Scientist: The target is a DUF488 family protein from Bacillaceae, and the site is a stretch of loop and adjoining helix rich in arginine and lysine.

Target sequence: MQFLTIGVYGFTEVEFFEALVKNQVDLFIDIRQRRGVRGKKYSFVNSKYLQNKLKELGIQYIHKKELAPTNEIREAQKKADELNRVSKSQRMQLGTVFRDKYILTILDNFELEQLTEKLETQYENAVLFCVESTPKACHRGIIAEKLTQLGYSTRHIIK

Starting minibinder, 92 residues: MSRELERVAEMLLRRLRRSTPKEFDRLLDELLDQLADFDEDADQEVDVKVSEAKELAALGGSDAAKARALMAAAERILERALRAQRRRRHHQ

Backbone model:
């Protein structure tokens, strides 16, 4: 079983779903707290539309809200962004405070091996999704690092 | 939701009522980031109405009145969902 990551910023709707099909994704793991984005440009990843589109493509969908950062963790990164004068969409990398808090309070407390053992009997290619343009700017990158440490193949889908 | 979070939410809601459609998105995101469990359907419905209101407000004239009506509808949806969320947290 292989784990992939994907963001949405920088993709058109066509490019996003073609990237999933091209990589033979059969499981889509949504790791967002809020499953929607403002405005029409990326509305194709709003929860209802996204789930309907994935169903049409034969891709199974699960939401793992337990893997989303808390508001406290997100606030720590918002303060770092303000000091660096970057927006969420312009951020290239998460700060160390975010990473440390995320690992200690979310990832270390999540039964990731139990999940992956269940999934590997059913799926070949699972993708971890959050919106940020790069995996380093998103908790999906931290999860992928952990999956690699557990012995899984991991790869990032980049536009 | 704690009493402090309730006060912050009410403060942000009052600011939302006075905001332009453009400002509304920023203030709404600030509010909803503090309210981690907010109703996703209401969130998306509000976003659709505000997005349409922004387009109509840019056109002016009779479309400006339609934009104001959409903003009022978005505010009602948001208030209803916030009230329902308060009830859910109170019972958990």
């Amino acid at each position: 079983m292989q784990f992939l990551t994907i963001g949405v910023y920088g993709f058109t709707e066509v490019e996003f779903f073609e990237a999933l099909v091209k990589n033979q994704v059969d499981l889509f793991i949504d790791i967002r707290q809020r499953r929607g984005v403002r405005g029409k440009k990326y509305s194709f990843v709003n929860s209802k539309y996204l789930q309907n589109k994935l169903k049409e493509l034969g891709i199974q969908y699960i939401h793992k809200k337990e893997l989303a950062p808390t508001n406290e963790i997100r606030e720590a990164q918002k303060k770092a962004d303000e000091l660096n004068r970057v927006s969420k969409s312009q951020r290239m990398q998460l700060g160390t405070v975010f990473r440390d808090k995320y690992i200690l309070t979310i990832l270390d407390n999540f039964e990731l091996e139990q999940l992956t053992e269940k999934l590997e009997t059913q799926y070949e290619n699972a993708v971890l999704f959050c919106v940020e343009s790069t995996p380093k700017a998103c908790h999906r990158g931290i999860i992928a690092e952990k999956l690699t440490q557990l012995g899984y193949s991991t790869r990032h889908i980049i536009k | 939701m704690s009493r402090e979070l309730e006060r912050v939410a009410e403060m942000l809601l009052r600011r939302l009522r006075r905001s332009t459609p453009k400002e509304f998105d920023r203030l709404l995101d600030e509010l909803l980031d503090q309210l981690a469990d907010f109703d996703e359907d209401a969130d998306q419905e509000v976003d659709v109405k505000v997005s349409e209101a922004k387009e109509l407000a840019a056109l002016g004239g009779s479309d400006a009145a339609k934009a104001r009506a959409l903003m009022a509808a978005a505010e009602r949806i948001l208030e209803r969902a916030l009230r329902a969320q308060r009830r859910r947290r109170h019972h958990q």

How do they meet?

Colleague: Every structure and outcome here is a computed prediction, not a measurement. Binder helices 2 and 3 supply salt bridges: D29 and D43 to target R34 and R38, D33 to R34, E40 to R35, D41 to K48, D47 to R38, and E55 to K40. Each design changes the incumbent, the best binder so far.

Scientist: What do E10A, Q34E, D37E and Q44D do?

Colleague: They score far below the start, with no reliable placement on the target. Binder Q44, in helix 3, originally hydrogen-bonds to target R35's backbone and rests against N46. The others make little or no contact, so Q44D is a suspect, though not isolated.

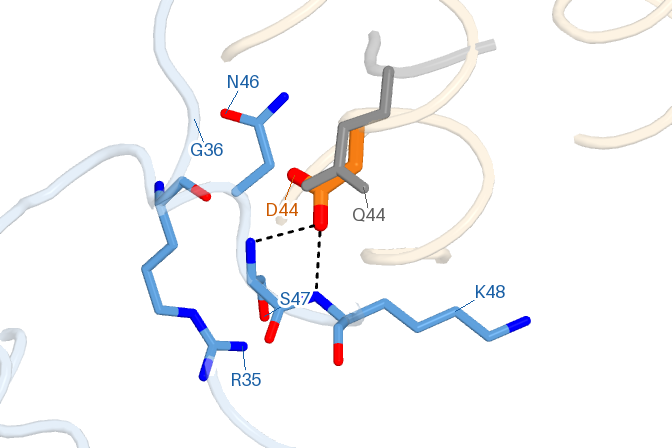
Q44D near target R35 and N46, with the old side chain gray, the new orange and target residues blue. Each close-up shows one of several predicted models, with close polar atoms joined by dashes; some don't hold up in repeat predictions, and the text doesn't count them.

Scientist: And L28W, A36N, E40N and D47V?

Colleague: The calculation strongly disfavors them and leaves the pose uncertain. Binder L28 and A36 only graze the target, but replacing E40 and D47 removes the charges paired with target R35 and R38, a plausible cost.

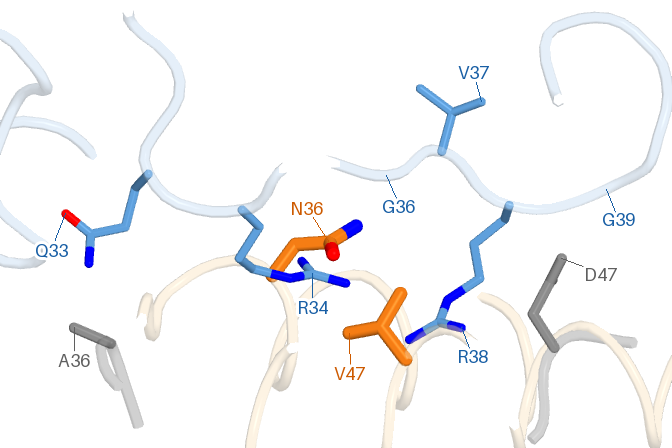
A36N and D47V overlaid on the earlier pose, near target Q33, R34 and R38.

Scientist: What about L32P, E40G, Q44I and E55R?

Colleague: These are predicted to destabilize the complex greatly. No dependable structure emerges, but proline and glycine may weaken the binder's helices, isoleucine lacks glutamine's hydrogen-bonding group, and arginine could repel target K40.

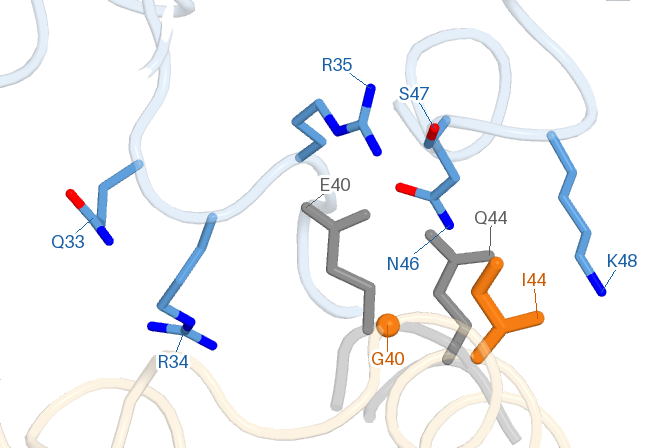
Q44I and E40G overlaid on the earlier pose, near target R35 and N46.

Scientist: Q44D alone?

Colleague: It scores far below the incumbent, without a clear binding mode. With these neighbors, the shorter aspartate may fail to replace glutamine's hydrogen bond to target R35's backbone.

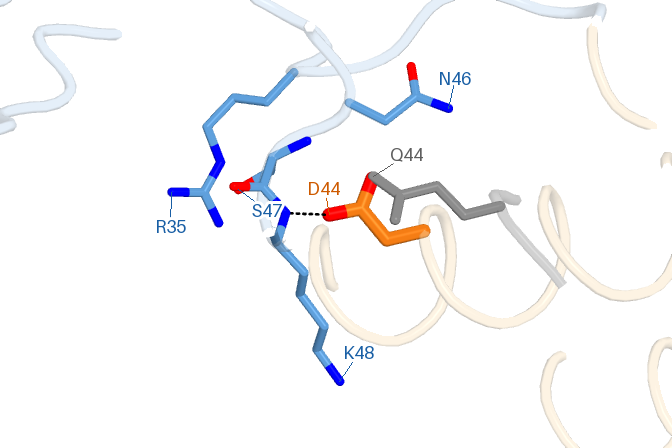
Q44D beside target R35, N46, S47 and K48.

Scientist: How do D25R, D37Q, E40Y and E55D fare?

Colleague: They are heavily disfavored, and the geometry is unresolved. Acid gives way to arginine near target R38, tyrosine cannot keep the salt bridge to R35, and aspartate has less reach toward K40. Any could contribute.

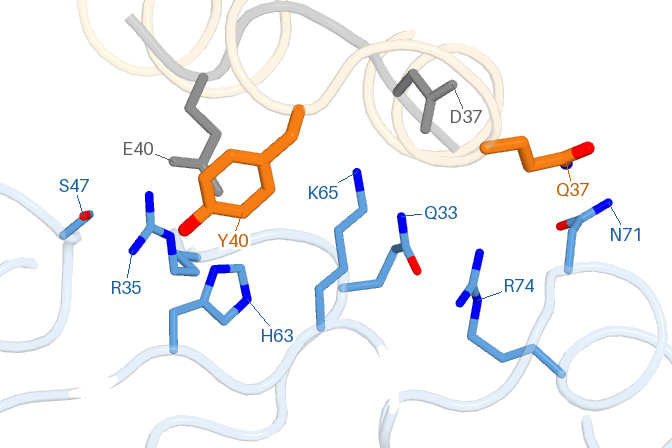
E40Y and D37Q overlaid on the earlier pose, near target R35 and K65.

Scientist: And L32M?

Colleague: It scores below the incumbent. Binder L32, in helix 2, lies against target R34. Flexible methionine may fit less well, but without a trustworthy pose, contacts cannot settle why.

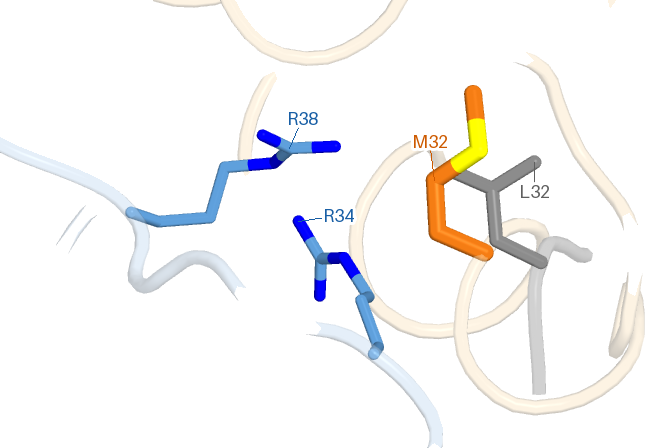
L32M beside target R34 and R38.

Scientist: Q44D with S62E?

Colleague: The calculation disfavors the pair, though less than Q44D alone. The amide bonding to target R35 is again missing, and placement is uncertain. Binder S62, in helix 4, has no persistent contact to explain the milder loss.

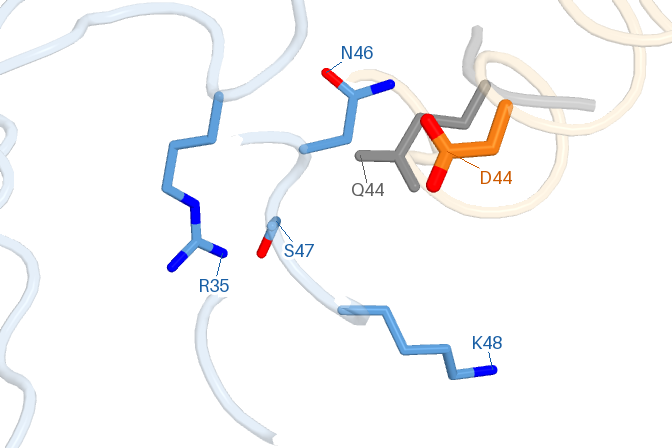
Q44D near target R35 and N46.

Scientist: What of L5V, R17E, D43Q and Q44D?

Colleague: They are predicted to destabilize the complex, with no secure pose. Binder L5 and R17 sit in helix 1, off the interface. Besides altering Q44, this design neutralizes D43, which bridges target R34 and R38.

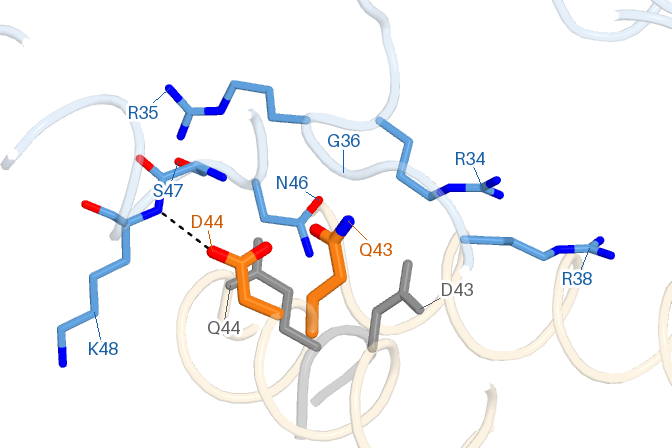
Q44D and D43Q near target R34, R35 and R38.

Scientist: E40D and D47L?

Colleague: That design falls far below the incumbent and lacks a clear orientation. Shortening binder E40 may weaken its contacts with target R35, while leucine cannot reproduce D47's salt bridge to R38 or hydrogen bond to G39's backbone.

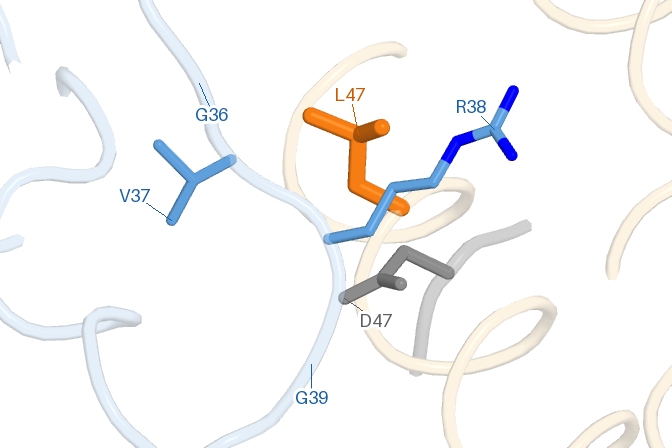
D47L beside target R38 and G39.

Scientist: D37W with Q44D?

Colleague: It is strongly disfavored, with the binder's position unresolved. Binder D37 only brushes target K65, and Q44D alone does similarly, so tryptophan's effect is unclear.

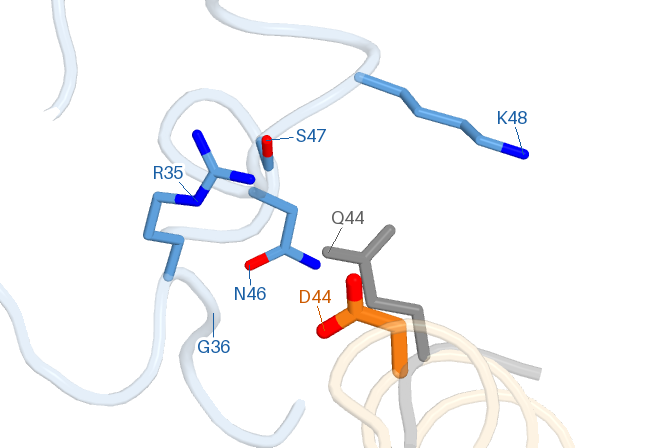
Q44D overlaid on the earlier pose, near target R35 and N46.

Scientist: What about L32E, D41E, D43Y and L59K?

Colleague: They are predicted to stabilize the complex, and all carry forward. Binder position 32 trades packing against target R34 for packing and a salt bridge with R38. Y43 gives up aspartate's salt bridges but lies against R38, which binder D25 now also engages. E41 keeps the bridge to target K48 and adds packing, while K59 has no lasting contact. Surrounding arginine with acids and an aromatic ring plausibly helps, though no change is isolated.

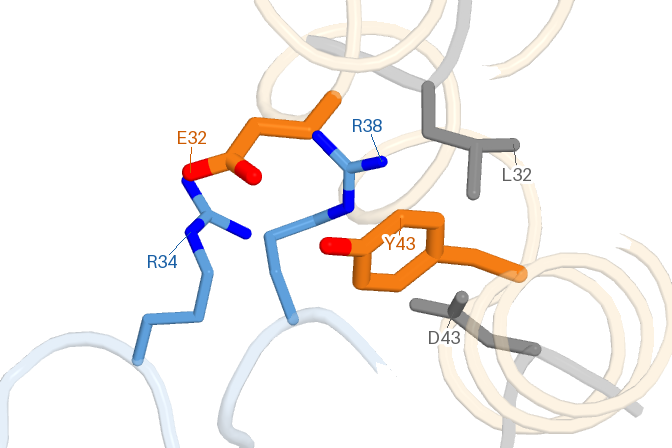
L32E and D43Y near target R34 and R38, with the old binder overlaid on the new pose.

Scientist: L28F and Q44R?

Colleague: They score far below the new incumbent, giving no reliable structure. Binder L28 only skims target R38, whereas Q44 bonds to R35's backbone. Arginine there might be repelled by the basic loop, though phenylalanine's bulk could also matter.

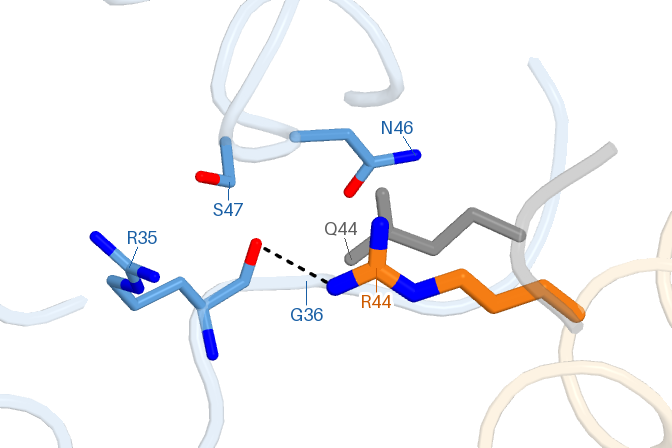
Q44R near target R35 and N46.

Scientist: S62E alone?

Colleague: It scores about level, so the incumbent stays. Neither side chain steadily touches the target. Binder E32's salt bridge to target R38 disappears without evident cost.

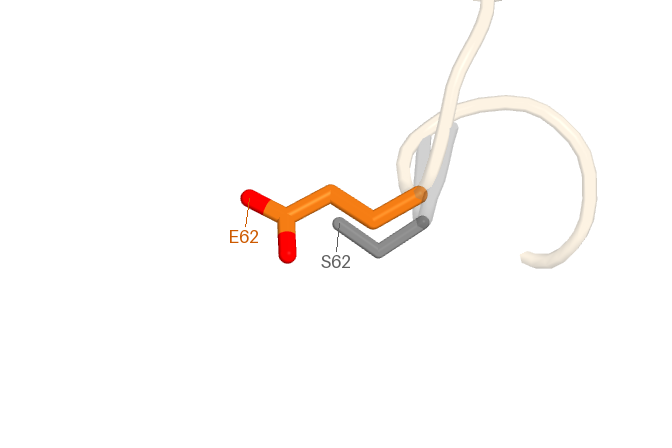
S62E, with no target residue near enough to draw.

Scientist: E41D and S51D?

Colleague: The calculation favors this pair, which makes the new incumbent. Back as aspartate, binder position 41 still touches target K48 but loses the salt bridge. D51, like serine, meets target G39 and hydrogen-bonds to K40's backbone. Binder Q44 gains a bond to target S47's backbone, while E32's bridge and Y43's packing with R38 vanish. These contacts don't clearly explain the gain; extra negative charge near K40 may help.

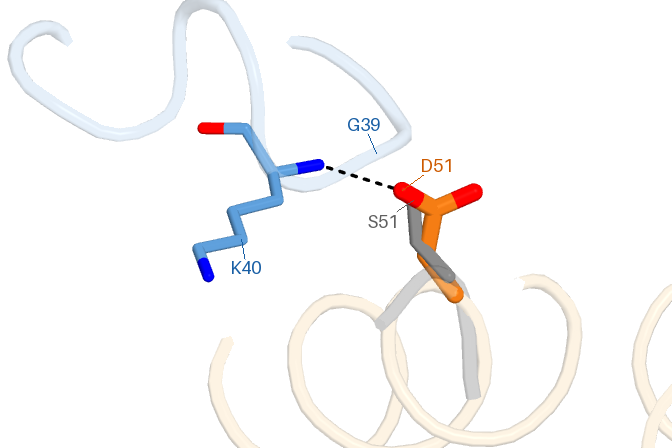
S51D beside target G39 and K40.

Scientist: And Q44D on this incumbent?

Colleague: It scores above the incumbent and is kept. Binder position 44 loses its hydrogen bonds to the backbone of target R35 and S47, stays against N46, and gains a salt bridge to R34. Target R34 also exchanges binder D33 and D37 for E32 and E40, and E40 gains a bond to R35's backbone. The intervening changes apparently let a previously disfavored aspartate join an acidic cluster around R34.

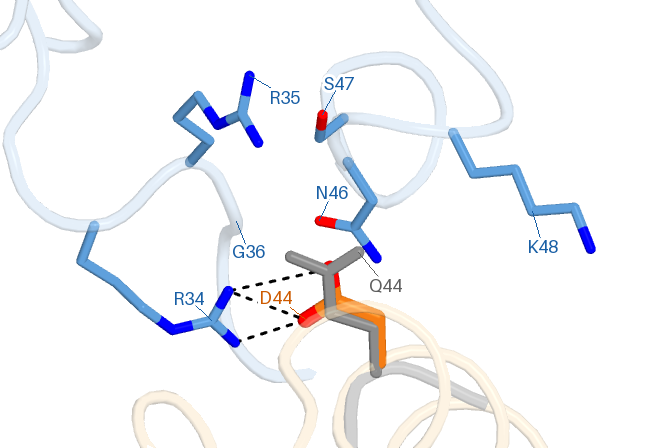
Q44D near target R34, R35 and N46.

Scientist: Which design is best overall?

Colleague: That one, scoring far above the start with a confidently predicted interface. It carries L32E, D43Y, Q44D, S51D and L59K.

Its sequence: MSRELERVAEMLLRRLRRSTPKEFDRLLDELEDQLADFDEDAYDEVDVKVDEAKELAAKGGSDAAKARALMAAAERILERALRAQRRRRHHQ

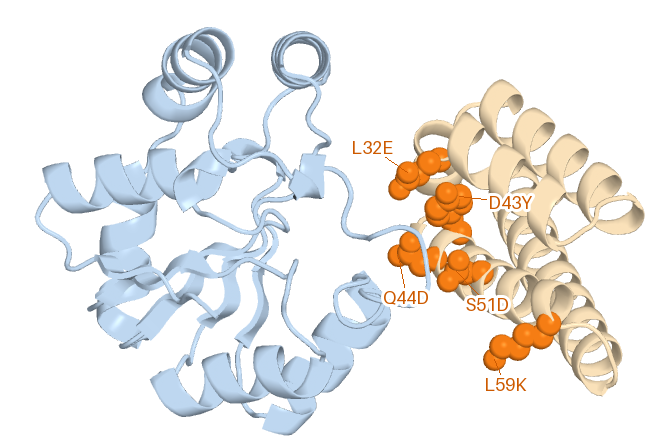
The final complex, target pale blue and binder pale orange, with side chains differing from the start as orange spheres.

Scientist: What does this target want from a binder?

Colleague: The predictions favor an acidic face on helices 2 and 3. Binder E32, E40 and D44 pair with target R34, and E40 also with R35. Binder D25, D29 and D47 pair with R38, while aromatic Y43 lies against both R34 and R38. Binder D47 and D51 hydrogen-bond to the loop's backbone, and E45 and E52 pair with target K48 and K40, respectively.

They disfavor designs that replace E40 or D47, or put arginine or helix-breaking residues on this face, although those changes come only in combinations. Position 44 depends on its neighbors: glutamine is favored in the starting binder, and aspartate once the surrounding face has changed.